# Mutating a minibinder against a TIGR02444 family protein

The target is a TIGR02444 family protein from a Pseudomonadota bacterium, possibly a single domain of it.

Target sequence: MNELPAHPFWGWSLEIYGRPGVEETLLDLQDRLGLDVNLLLFACWTGATGRGRLAGGEWTRLIDGTADWRANVVEPLRAIRRHLKDLGDKPGATALYETIKALELEAEHAAQLAIACMATDIGESDVAAAIQIADASANLEGCIAAAGLSLSDGDRALLISLARGCCGCPQA

The binder is an 83-residue minibinder.

Starting design: SSFKDKSPEQLEELGDYEVDNYEKLSEDEIIDFFLDLFIFIEMGGAENPEYREVLRDIAERLAENYKDDPDLHQSFQYALDAV

Co-folded model of the target and the binder:
């Protein structure tokens, strides 16, 4: 089948998304504030891999450059998948649900590849976990500010917690 | 987060405690302190001269205390560079 070019951001994202509490936090930010989970993951990935921080203008460019794909490909597939789940036991609904779910995941993978290819290539480096967390937190703030949002103190604490969940060594 | 609620004198006392007791702190405790310190600096805490002197002193002393721990040394040097 058609395979997108490999990129470490995708594999990292799949692993991080499976960590306790991370999916719930990302979905809360998406549902409550309208934020793009893939951009939030990229903000964390950039810090977690020692790539540092992106400027606010770079976040604006990434948001603008991925908006059409998100609105016209990813979100419609998600809406179809959710509707199929609501149909329950109708004949063929389960098989179609799985097919659409797979296509939605491919569309999210393509969105991540687009983000990674559009972003300035800084290259990874080996930095201390505390620096990874600080940079991830700053990237999250920069992304959200570029989206035109102001954060409450509670939301800032949530972003720091998300950055901690995305950075450092996984518990073995 | 707790830094913004402290006067320069209270922050100096907190910093002196961390500096004097650094060998007793867990890694999680010192990372939390680093994040509080660094975020306060980046939110404009160092723009006030009274806070700036305290923040610089804390970062310098902890970077020196952790000079034999490359990760923590790098972290507090990173904060010091931001002051």
């Amino acid at each position: 089948m058609n395979e997108l070019p490999a990129h470490p951001f995708w594999g990292w994202s799949l692993e991080i998304y499976g960590r306790p509490g991370v999916e719930e936090t990302l979905l809360d930010l998406q549902d409550r504030l309208g934020l793009d989970v893939n951009l939030l993951l990229f903000a964390c990935w950039t810090g977690a891999t020692g790539r540092g921080r992106l400027a606010g203008g770079e976040w604006t460019r990434l948001i603008d450059g991925t908006a059409d794909w998100r609105a016209n490909v990813v979100e419609p597939l998600r809406a179809i998948r959710r509707h199929l789940k609501d149909l329950g036991d109708k004949p063929g609904a389960t098989a179609l649900y799985e097919t659409i779910k797979a296509l939605e995941l491919e569309a999210e993978h393509a969105a991540q590849l687009a983000i990674a290819c559009m972003a300035t290539d800084i290259g990874e480096s080996d930095v201390a976990a505390a620096i990874q967390i600080a940079d991830a937190s700053a990237n999250l703030e920069g992304c959200i500010a570029a989206a035109g949002l102001s954060l409450s103190d509670g939301d800032r604490a949530l972003l720091i917690s998300l950055a901690r969940g995305c950075c450092g060594c996984p518990q073995a | 987060s707790s830094f913004k609620d402290k006067s320069p004198e209270q922050l100096e006392e907190l910093g002196d405690y961390e500096v004097d007791n650094y060998e007793k702190l867990s890694e999680d405790e010192i990372i939390d302190f680093f994040l509080d310190l660094f975020i306060f600096i980046e939110m404009g805490g160092a723009e006030n001269p009274e806070y700036r002197e305290v923040l610089r002193d804390i970062a310098e002393r902890l970077a020196e205390n952790y000079k034999d721990d490359p990760d923590l040394h790098q972290s507090f040097q990173y904060a010091l560079d931001a002051v």

The target's site centres on a helical patch of Ala130, Ile131, Ile133 and Ala134, with Ala128 in the adjoining loop and Ile160 nearby. Its charged residues include Arg53, Asp135, Asp153 and Arg164. The starting binder meets it mainly through helices 2 and 4, and all mutations below are in the binder. Every structure and outcome here is predicted, and none comes from a binding measurement.

## K4E, F34Q, E42Q and D71Y

Together, these mutations are expected to reduce affinity sharply. In the starting binder, Lys4 and Glu42 form salt bridges with target Asp153 and Arg53, while Phe34 and Asp71 rest against target Ala130 and Ala128. The mutant cannot be placed reliably. Reversing one bridging charge and neutralizing another are plausible causes, but no mutation is isolated.

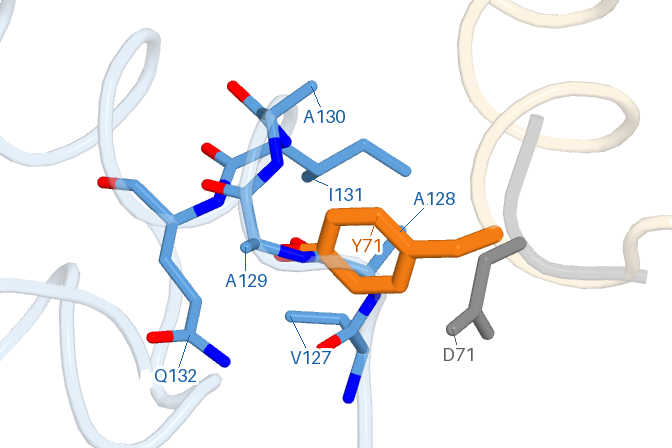
D71Y, laid onto the earlier design's pose near target Ala128 and Ile131, with the old side chain gray, the new one orange and target residues blue. Only one of the repeated predictions is pictured each time, with dashes for its possible hydrogen bonds; the text follows the consensus of the predictions, so the two can differ.

## D28E, F34M, L35I and M43Q

This mutant is much less likely to bind than the starting design, by the model. On helix 2, Asp28 originally pairs with target Arg164, Phe34 covers Ala130, Leu35 lies against Ile133 and Ala134, and Met43 grazes Arg156. No dependable pose emerges afterwards. Isoleucine branches closer to the backbone than leucine and may fit poorly, though any of the four could contribute.

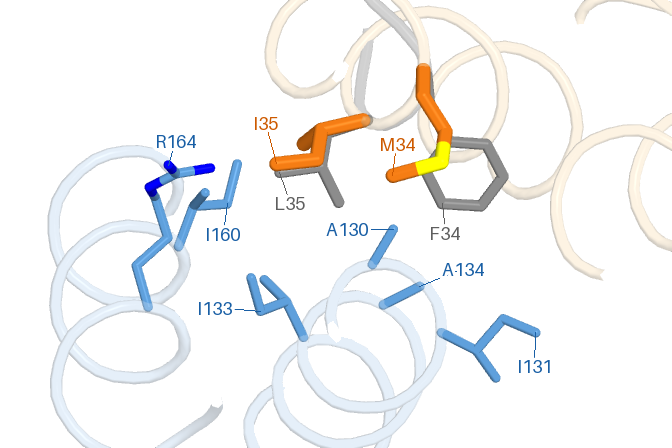
L35I and F34M, laid onto the earlier design's pose near target Ala130, Ile133 and Ala134.

## I31F and E42F

Introducing these two phenylalanines is expected to reduce affinity greatly. Binder Ile31 normally sits against target Ala130, and Glu42 pairs with target Arg53, but the mutant's position is uncertain. A ring at 31 may be too bulky, and one at 42 cannot form a salt bridge. The starting design stays in place.

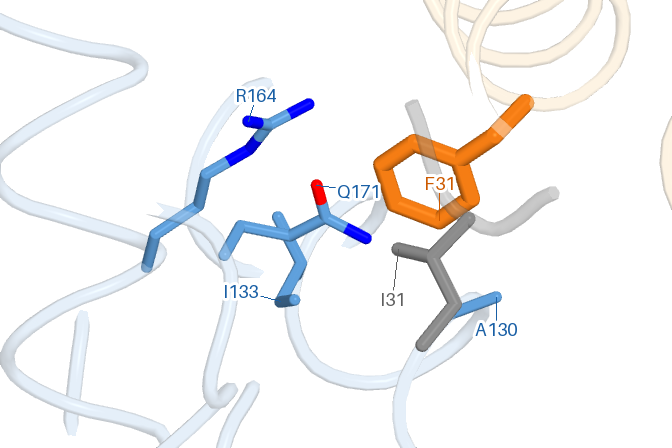
I31F beside target Ala130, Ile133 and Arg164.

## I39Q, E42D, N48D and A82R

This combination is expected to enhance affinity and becomes the best design so far. Binder Asp42 preserves the salt bridge to target Arg53 with a shorter side chain. Gln39 trades isoleucine's packing on target Ile160 for light contact with Glu141, Arg156 and Ile160. Loop residue 48 stays clear of the target, while Arg82 brings a potentially repulsive charge near Arg53.

Elsewhere, binder Tyr78 gains packing against target Asp135, and binder Phe38 loses its packing against Arg53. These mixed changes do not single out a cause for the gain.

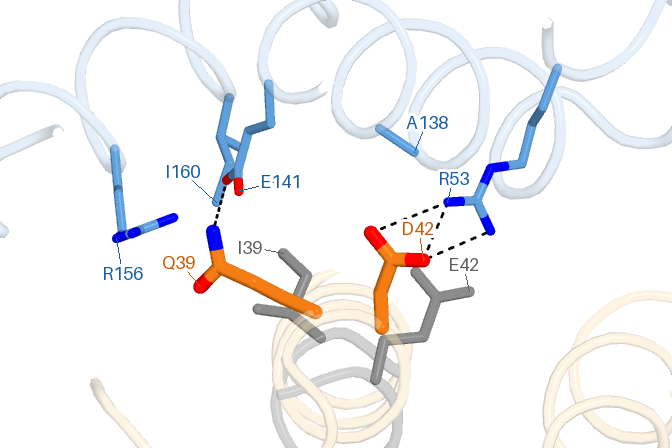
E42D and I39Q with target Arg53, Glu141, Arg156 and Ile160.

## S75N

By the model, S75N makes the design far less likely to bind, so it is discarded. Ser75, on binder helix 4, lightly touches target Ala128, Ala130 and Ile131. With asparagine there, no trustworthy pose is found. This single mutation suggests that the space is too confined for a longer side chain ending in an amide.

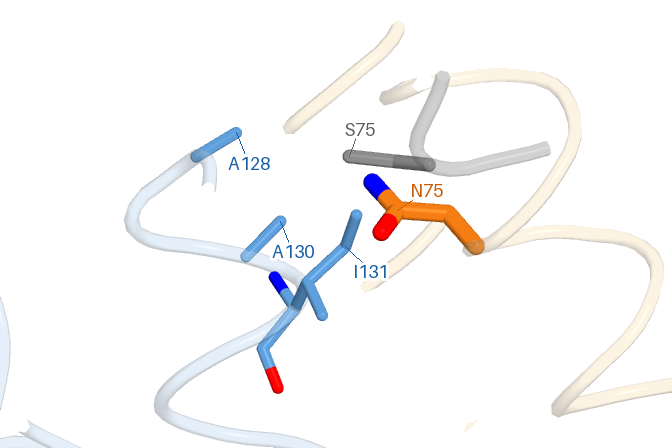
S75N beside target Ala128, Ala130 and Ile131.

## E18Y and F38L

The pair is expected to enhance affinity, and both mutations carry forward. Position 18, on binder helix 1, has no lasting target contact in either form. Phe38 rests on target Ala134, whereas Leu38 only brushes Ala134 and Arg53, and binder Tyr78 loses its packing on target Asp135. The contacts do not explain the gain, and an effect of Tyr18 on the binder itself cannot be excluded.

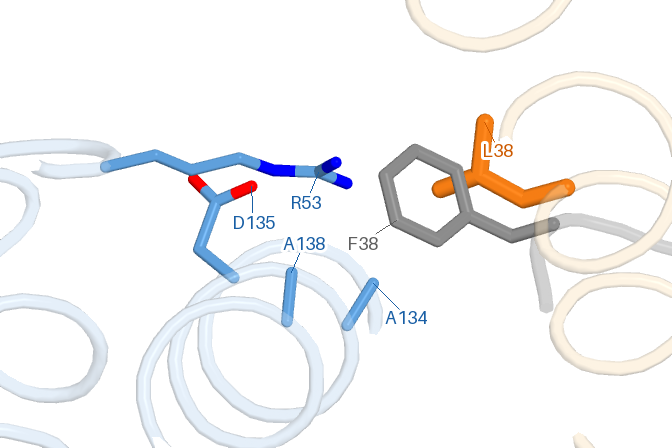
F38L near target Arg53, Ala134 and Asp135.

## F34W, L38S, D71F and S75T

A large reduction in affinity is expected from this set, which is dropped. Binder Trp34 keeps phenylalanine's contact with target Ala130, hydrogen bonds to its backbone and reaches Ala134. Ser38 remains at the fringe, Phe71 still meets target Ala128, and Thr75 presses more closely on Ala130. Binder Leu35 also gains packing on target Arg164, and Tyr78 a hydrogen bond to Arg53.

Extra contacts therefore need not make a better design. Crowding or the loss of a nonpolar side chain at 38 might be responsible, but the contacts do not show it.

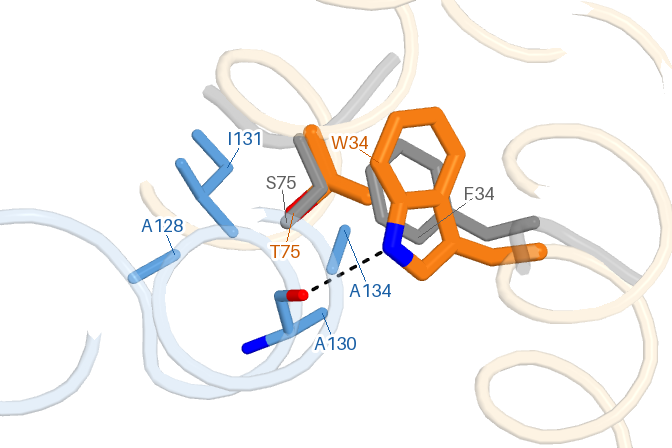
F34W and S75T with target Ala128, Ala130, Ile131 and Ala134.

## D32N

D32N is expected to leave affinity about the same and is not kept. The salt bridge from binder Asp32 to target Arg164 becomes a hydrogen bond. Asparagine has nearly the same shape as aspartate, so a neutral polar partner appears sufficient here.

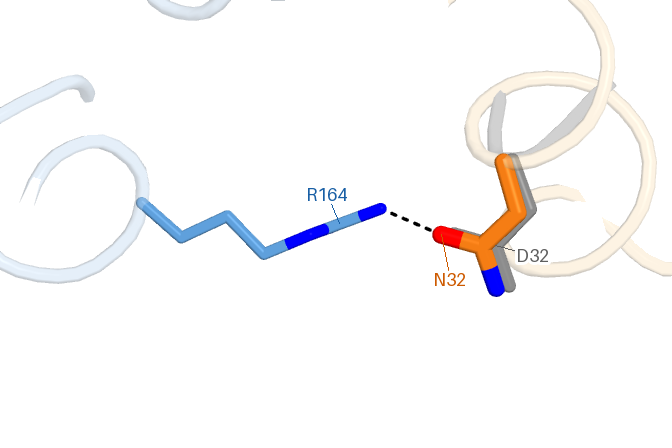
D32N facing target Arg164.

## L38V

With L38V the design is more likely to bind, by the model, and becomes the best design so far. Valine, like leucine, only skims target Arg53 and Ala134. The visible difference is at binder Tyr78, which gains a hydrogen bond to target Arg53 and packing against Ala134 and Asp135. A side chain that branches close to the backbone may leave the tyrosine room to settle.

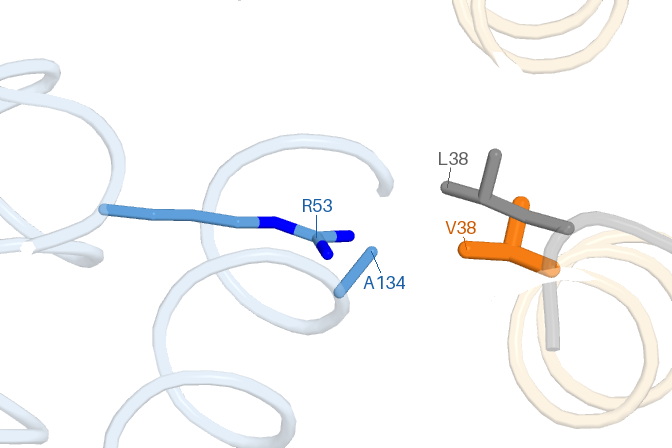
L38V near target Arg53 and Ala134.

## S75T

Little change in affinity is expected from S75T alone, so serine stays. Threonine makes the same light contacts with target Ala128, Ala130 and Ile131. The position seems to accept an added methyl group far more readily than asparagine's amide.

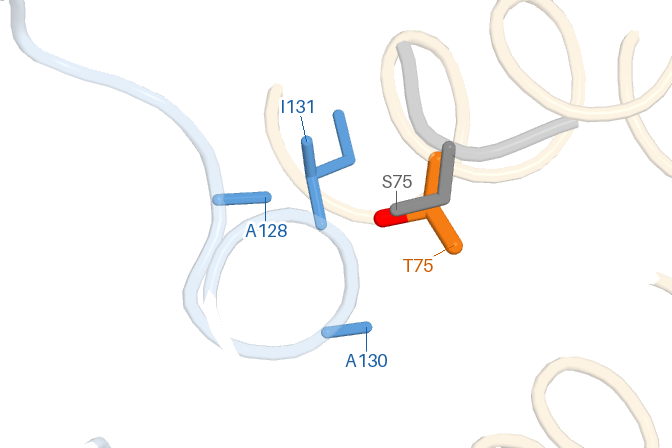
S75T beside target Ala128, Ala130 and Ile131.

## V38I

By the model, V38I is about as likely to bind as the best design so far, which retains valine. Contact with target Arg53 and Ala134 remains slight. Isoleucine is as large as leucine but branches like valine, suggesting that shape matters more than volume here.

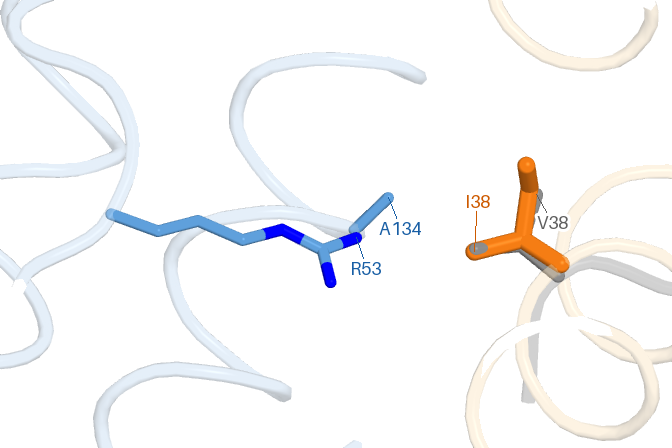
V38I near target Arg53 and Ala134.

## L35M and V38L

These mutations are expected to reduce affinity substantially, and neither is kept. Binder Met35 still lies on target Ile133 and Ala134, and residue 38 remains peripheral. However, binder Lys4 loses its salt bridge to target Asp153, and Tyr78 loses its Arg53 hydrogen bond and Ala134 packing. Restoring Leu38 undoes an earlier gain and probably explains part of the drop, while methionine's share is unresolved.

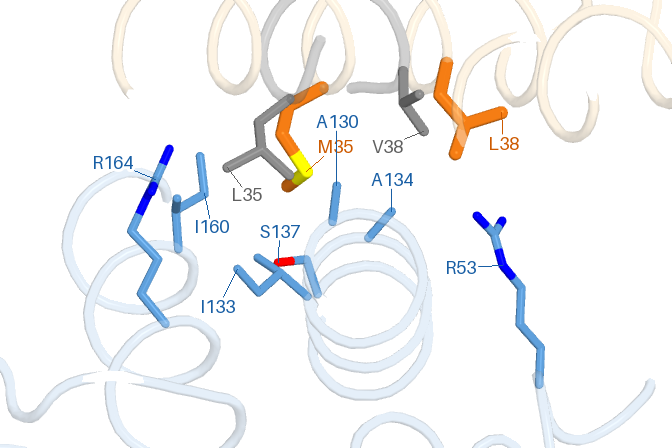
L35M and V38L with target Arg53, Ile133 and Ala134.

## I31L and Q39M

This mutant is expected to have much the same affinity and is set aside. Binder Leu31 extends the contact with target Ala130 to Ile133 and Arg164. Met39 packs against target Ile160, which glutamine only grazes. Added nonpolar contact on this side brings no evident benefit.

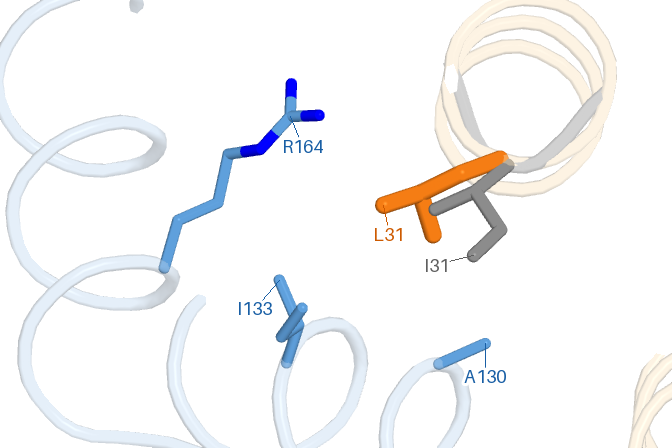
I31L with target Ala130, Ile133 and Arg164.

## I31V and D71A

Shortening both side chains leaves the design roughly as likely to bind, by the model, and neither mutation is adopted. Close contacts from binder Ile31 to target Ala130 and from Asp71 to target Ala128 become glancing ones, with Val31 also brushing Arg164. Neither original contact appears essential.

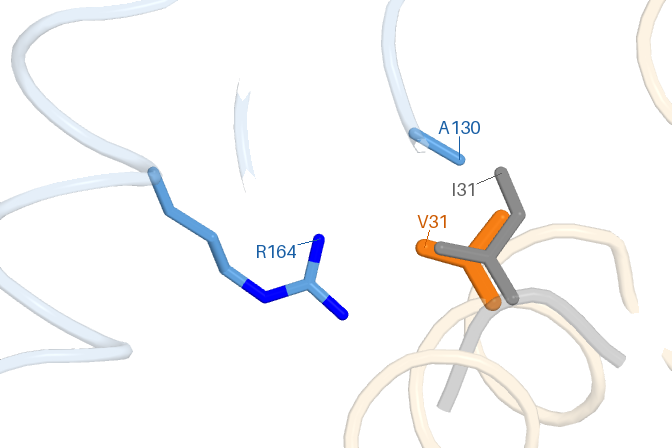
I31V near target Ala130 and Arg164.

## M43G, D71N, S75T and R82A

No appreciable change in affinity is expected from this set, so the best design so far stands. Binder Gly43 gives up methionine's faint contact with target Arg156, while Asn71 and Thr75 retain the contacts of the residues they replace. Ala82 removes the positive charge near target Arg53. That repulsion may be minor, or the other mutations may offset its relief.

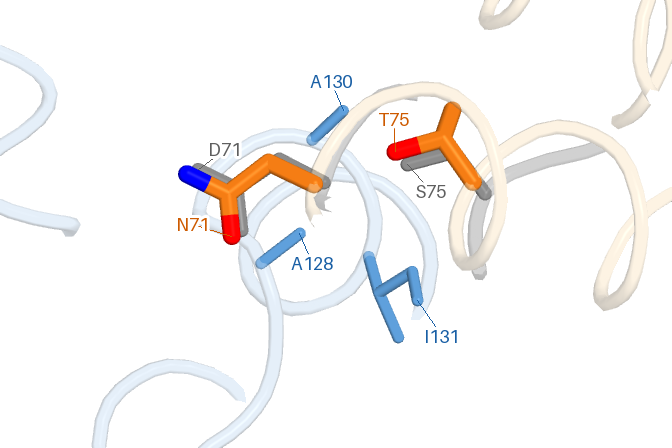
S75T and D71N near target Ala128, Ala130 and Ile131.

## F34M

On its own, F34M is expected to leave affinity essentially unchanged, and phenylalanine stays. Binder Phe34 by now covers both target Ala130 and Ala134, whereas methionine covers only Ala130. A flexible nonpolar side chain apparently serves about as well as the ring.

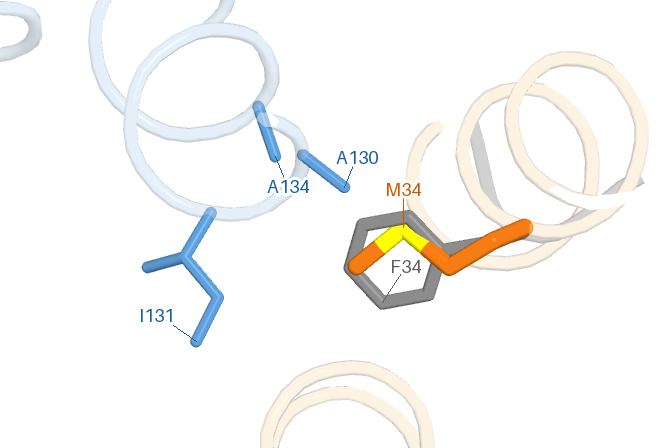
F34M beside target Ala130, Ile131 and Ala134.

## The resulting design

The best design overall is the L38V mutant, which differs from the start by E18Y, F38V, I39Q, E42D, N48D and A82R. By the model, it is far more likely to bind than the starting design, and its interface is predicted with confidence.

Final sequence: SSFKDKSPEQLEELGDYYVDNYEKLSEDEIIDFFLDLVQFIDMGGAEDPEYREVLRDIAERLAENYKDDPDLHQSFQYALDRV

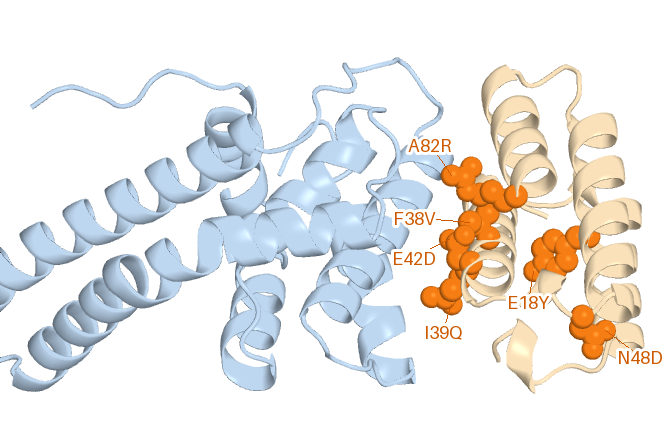
The final complex, with the target pale blue, the binder pale orange and side chains that differ from the start as orange spheres.

## What this target wants from a binder

The predictions favor nonpolar cover for target Ala130, Ile133 and Ala134: a modest aliphatic residue at binder position 31, phenylalanine or methionine at 34, and leucine at 35. They favor valine or isoleucine at 38, together with a Tyr78 that packs on target Ile131, Ala134 and Asp135 and hydrogen bonds to Arg53 and Asp135. Binder Gln74 adds packing on Ile131 and a hydrogen bond to the Ala128 backbone, though neither it nor Tyr78 is tested by mutation.

Around this patch, the favored design pairs binder Lys4 with target Asp153, an acid at 42 with Arg53, and aspartate at 32 with Arg164, where asparagine also serves. Position 75 suits serine or threonine.

The clearest mutation to avoid is S75N. Removing the charge at 4 or 42, replacing Leu35, and placing aromatic rings at 31 or 71 also accompany large predicted losses, but only in combination with other mutations.